# Fitting a minibinder to a tapeworm tafazzin

An oily protein surface dotted with charges poses a double problem. A binder has to cover the nonpolar side chains, yet any charged group it screens from water needs a partner in return. The target here, a tafazzin family protein from Eucestoda, offers such a site: largely helical, rich in leucine and phenylalanine, and interrupted by lysine and arginine.

Target sequence: MQAQSAIPIDLAFRIYRNARDRTLFQRVFHLTSLCLNAFIIKSALLRHNFKIINQNTLLDLVRDRPAFQPLITVSNHHCCLDDFLLTAGILPMSLILDVDKIRWTLAAVDICFINILYKTFFASGKGIPVWRRTRDLTTGHILNTGLGVDQPSIDFSLDLLNSGRWLHMFPQGRVVLPEEREREAEFRLRWGIGRLIAESKVDPIILPVWHCNFDSLNPPTPPYFVNTVSRILGTPQCLTVTVGQPFQLGWLKNKLQRSLTGRTDSRQQLHAGLTAAVQNALYKLKIFAEAEHEKHKAHIKQR

Starting binder, an 81-residue helical minibinder: MKDFDSPESKYLANEIYKLSLKIARKAIRISKLAEKGNDEEALKTIEEGFKIVFKNLKLMRKLLPEEDKEEFDKFFGIKDD

Every structure and outcome below is computed, and none has been measured. Each trial is compared with the reference, meaning the best design so far. All substitutions are in the binder.

## The polar edge and the outlying phenylalanines

Compared with the reference, does S31E improve binding? Yes, predicted binding improves. Binder S31, on helix 1, only grazes target K42. The longer, negatively charged glutamate forms a salt bridge with that lysine, hydrogen-bonds to the backbone of target M93 and rests against M93. Reach and complementary charge probably both help. S31E enters the reference.

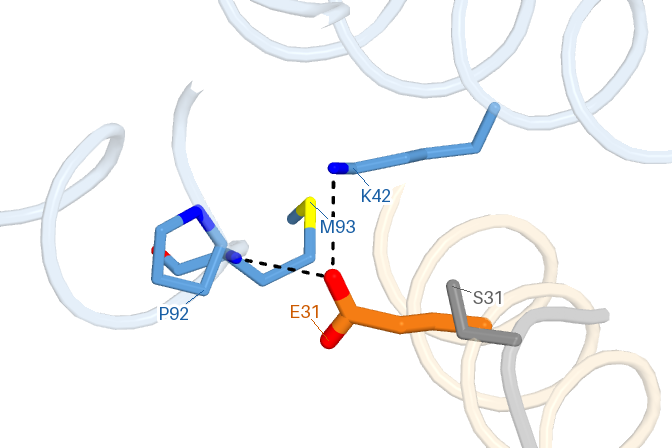
S31E beside target K42, P92 and M93, with the old side chain gray, the new one orange and target residues blue. Throughout, dashed lines are the polar contacts of just the one model drawn; the description keeps to bonds found in a majority of the models.

Should F4L be considered a gain-of-binding variant? No, it is predicted to be neutral. In the binder's N-terminal loop, leucine lies against target F25 just as phenylalanine does, suggesting that this contact needs no aromatic ring. The reference is unchanged.

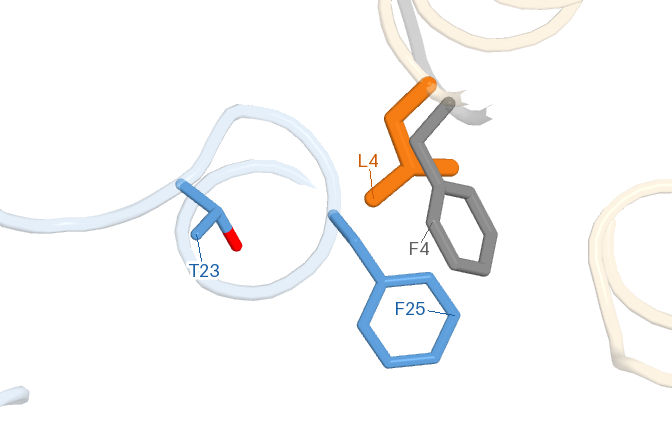
F4L near target T23 and F25, with the old binder laid onto the new pose.

Does binding rise after F54Y? No, the prediction stays flat. Binder F54, on helix 2, touches target F225 and V226, whereas tyrosine finds no lasting contact. That patch may contribute little, and the reference keeps F54.

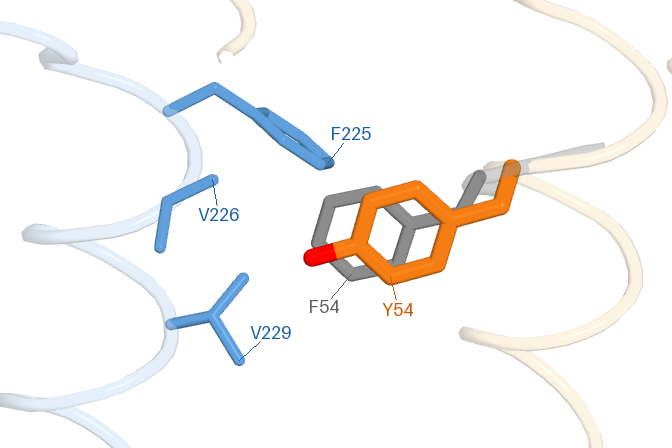
F54Y with target F225, V226 and V229.

## Around the target's F39 helix

Does E31T/A34E/F50L/L63I raise, lower or preserve binding? It sharply lowers predicted binding. Threonine at binder position 31 gives up the salt bridge to target K42 and the contacts with M93. On helix 2, binder L50 keeps target F39 but loses V229. Binder E34 places a charge against the oily target L45 and L46, while I63 retains the contact with target F25. Losing the salt bridge is a plausible cause, but the substitutions cannot be judged separately. None is kept.

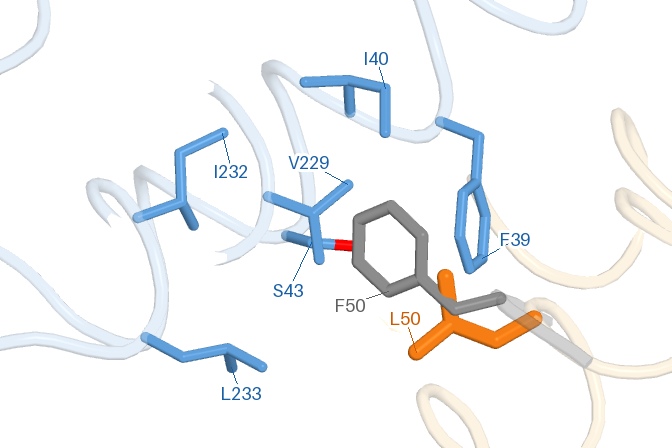
F50L with target F39, I40, S43, V229, I232 and L233.

Is K10T/A27Y/D68I/E71L an improvement on the reference? No, modelled binding declines steeply. On helix 1, binder Y27 adds target K42 to the F39 and M93 contacts that alanine makes. On helix 3, binder I68 settles against target I116, but L71 remains peripheral. Binder position 10 has no stable contact before or after. The pose shifts, moving binder A24 from target C35 to M93 and L97. These contacts do not clearly explain the decline, and the set is discarded.

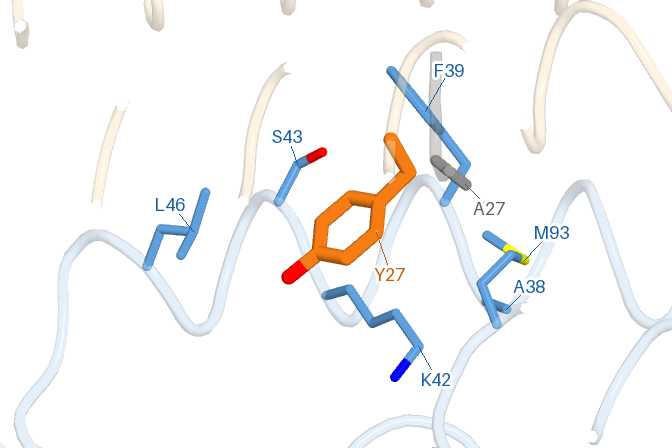
A27Y among target A38, F39, K42, S43, L46 and M93.

Does K26Q/I30R/I46P/F75Y gain binding? No, it is predicted to lose a great deal. Binder Q26 still touches target F39, but R30 leaves that ring and brings a positive charge beside target K42. Binder position 46 trades target S43 for F39, and its new proline lacks the backbone NH that helix 2 would use for hydrogen bonding. Binder Y75 preserves the backbone hydrogen bonds to target Y224 and F225, while its packing moves from F225 to Y118. Charge repulsion and helix distortion are both suspects. The reference stands.

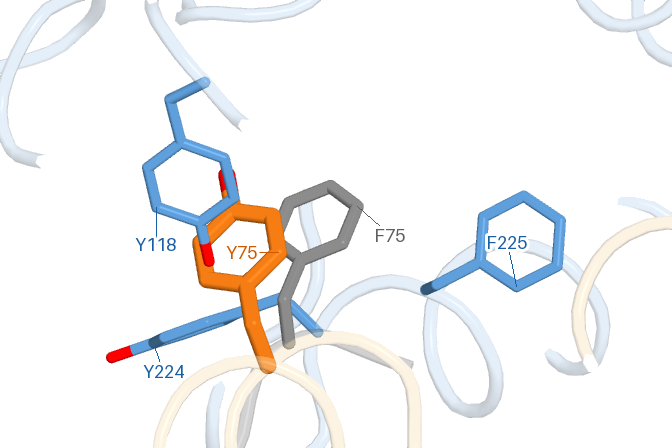
F75Y beside target Y118, Y224 and F225.

Does E31I make binding rise? No, computed binding falls sharply. Isoleucine touches target K42 but can supply neither the salt bridge nor the hydrogen bond to the M93 backbone, and it loses the packing against M93. Taken with serine and threonine at this position, this suggests that the edge rewards a long, acidic side chain over simple bulk. E31 stays.

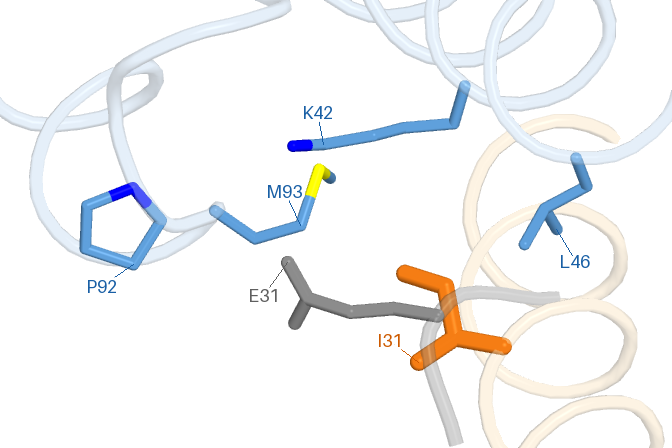
E31I with target K42, L46, P92 and M93.

Consider A13L/I16K/I23F/K26M, all on helix 1: does it raise, lower or preserve binding? It lowers predicted binding. Binder L13 extends from target L24 to F25 and V28, binder F23 adds target L36 to C35 and F39, and binder M26 stays on F39. Binder K16 exchanges target V28 for F29 and a backbone hydrogen bond with T32, while binder M60 loses T32. A charge on this oily face may outweigh the added packing, though lysine is not tested alone. The set is dropped.

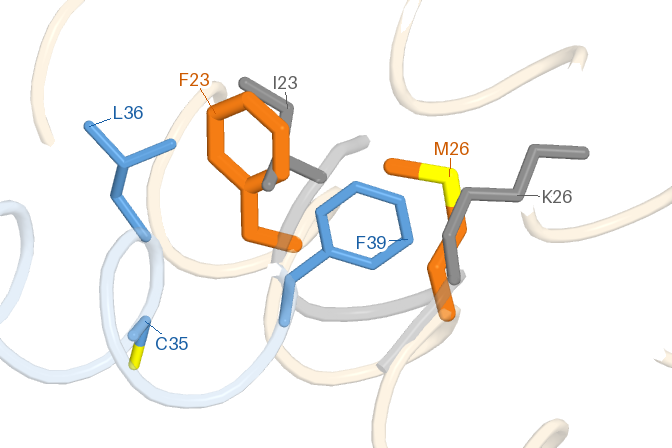
I23F and K26M with target C35, L36 and F39.

## The binder's tail and the margins

Does I78L improve on the reference? No, predicted binding is on a par. Neither isomer holds a steady target contact from the binder's C-terminal loop, so changing the branching probably matters little. I78 remains.

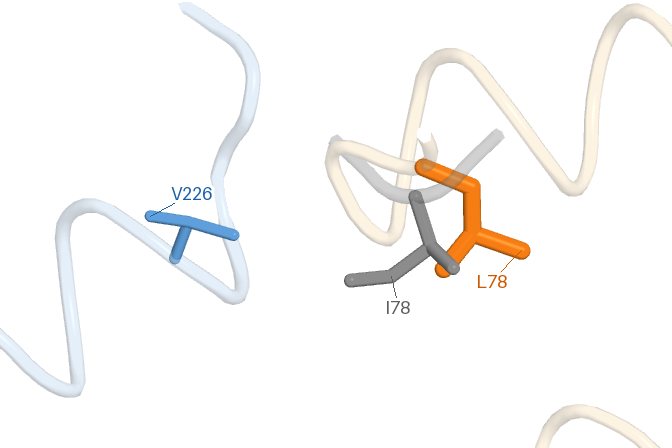
I78L near target V226.

Is F75M a gain-of-binding variant? No, it is neutral in the model. On helix 3, methionine exchanges packing against target Y224 and F225 for Y118, yet the backbone hydrogen bonds to Y224 and F225 survive. Those bonds need no particular side chain, which may explain the tolerance. The reference retains F75.

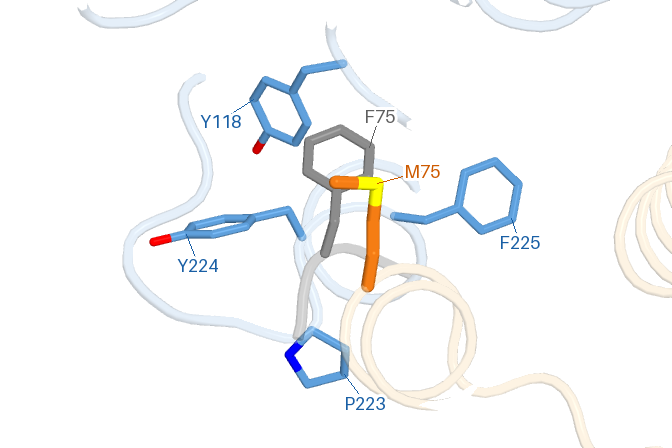
F75M with target Y118, P223, Y224 and F225.

Does binding rise with T45I? No, it is predicted to stay level. Both side chains only brush target F39 from helix 2, so the extra hydrophobicity has little to cover. Binder D68 gains contact with target I116 without evident benefit. The substitution is not adopted.

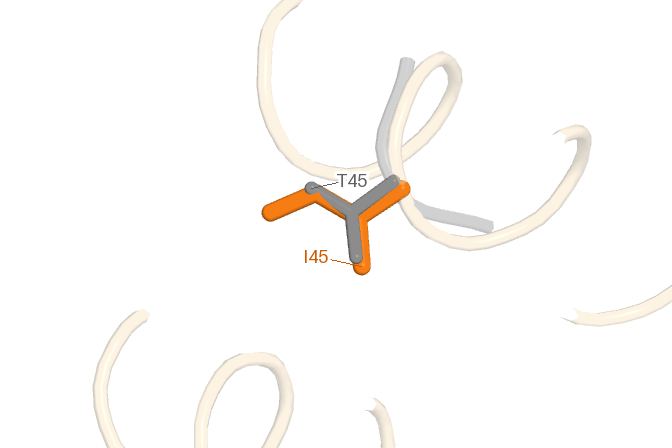
T45I, with no target residue close enough to be drawn.

## Along the face of helix 1

Does A27W raise, lower or preserve binding? It raises predicted binding. Alanine touches target F39 and M93, and tryptophan keeps both while reaching K42, S43 and L46. The pose shifts: binder I23 moves from target C35 to L36, binder A24 moves from C35 to M93 and L97, and binder K26 leaves F39. The broad indole ring appears to fill space that a methyl group leaves open. A27W joins the reference.

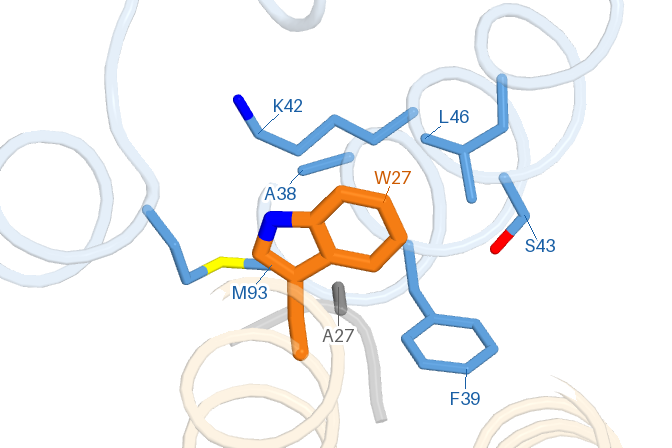
A27W among target A38, F39, K42, S43, L46 and M93.

Against this reference, does F4L/K10I/Y17E/M60Q improve binding? Yes, modelled binding improves. Binder E17 replaces tyrosine's contact with target L31 by a salt bridge to R27 and packing on V28, while binder L21 picks up L31. Binder L4 keeps target F25 but loses R22, and position 10 still only skims F25. On helix 2, binder Q60 loosens the contact with target T32, and elsewhere binder E71 loses a salt bridge to target K119. The new charge pair is an appealing explanation, especially as F4L alone is neutral in an earlier background, but no trial isolates it. All four substitutions are carried forward.

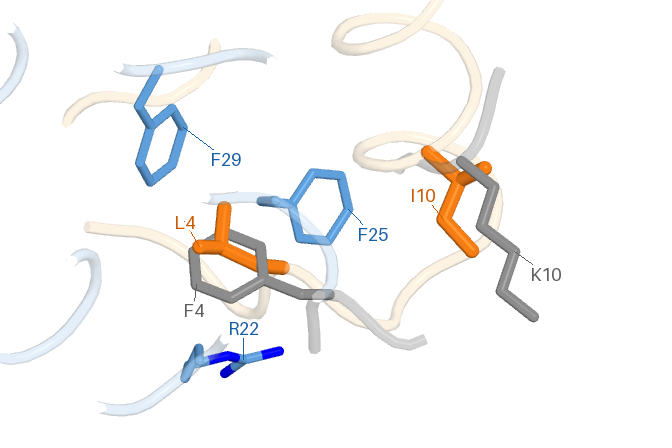
F4L and K10I near target R22, F25 and F29.

Does W27F gain binding? No, the predicted loss is large. Phenylalanine retains target F39, K42 and M93 but no longer reaches S43 or L46, and binder F50 also loses S43. Tyrosine, in its earlier combination, has the same shorter reach. Being aromatic is apparently insufficient here, and the indole's size and shape probably matter. W27 stays.

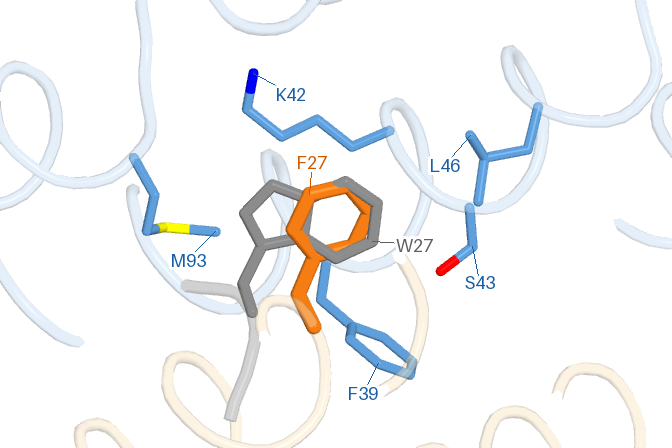
W27F with target F39, K42, S43, L46 and M93.

## What this target asks of a binder

The best design is F4L/K10I/Y17E/A27W/S31E/M60Q. It is predicted to bind far better than the starting binder, with a confidently modelled interface.

Final sequence: MKDLDSPESIYLANEIEKLSLKIARKWIRIEKLAEKGNDEEALKTIEEGFKIVFKNLKLQRKLLPEEDKEEFDKFFGIKDD

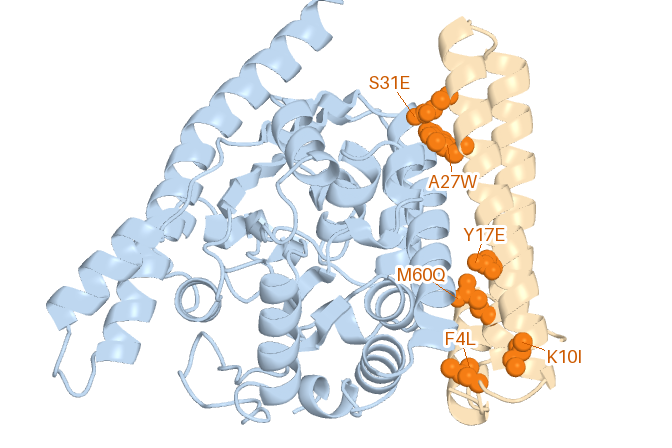
The final complex, with the target pale blue, the binder pale orange and side chains that differ from the start as orange spheres.

The predictions favor tryptophan at binder position 27, spanning target F39, K42, S43, L46 and M93. Around it, nonpolar binder residues I23, A24, I28, I30, F50, V53 and L57 cover the surface formed by target L36, F39, I40, M93, L97 and F121. Farther along, binder I16 and L21 meet target V28 and L31, and binder S20 hydrogen-bonds to target T32.

At the edges, the predictions favor acids facing the target's positive charges. Glutamate at binder position 31 has the best support from single substitutions, although its salt bridge to target K42 is not a steady contact in the final model. That model pairs binder E17 with target R27, binder D5 with target R22 and binder D68 with target R14, none of them tested alone.

Binder positions 4, 45, 54, 75 and 78 tolerate the conservative or peripheral single changes tried, with no predicted gain. The predictions argue most clearly against shrinking W27 to phenylalanine or replacing E31 with isoleucine. More tentatively, since the evidence comes from combined substitutions, they disfavor proline within helix 2, a positive charge beside target K42 and charged side chains pressed against the oily face.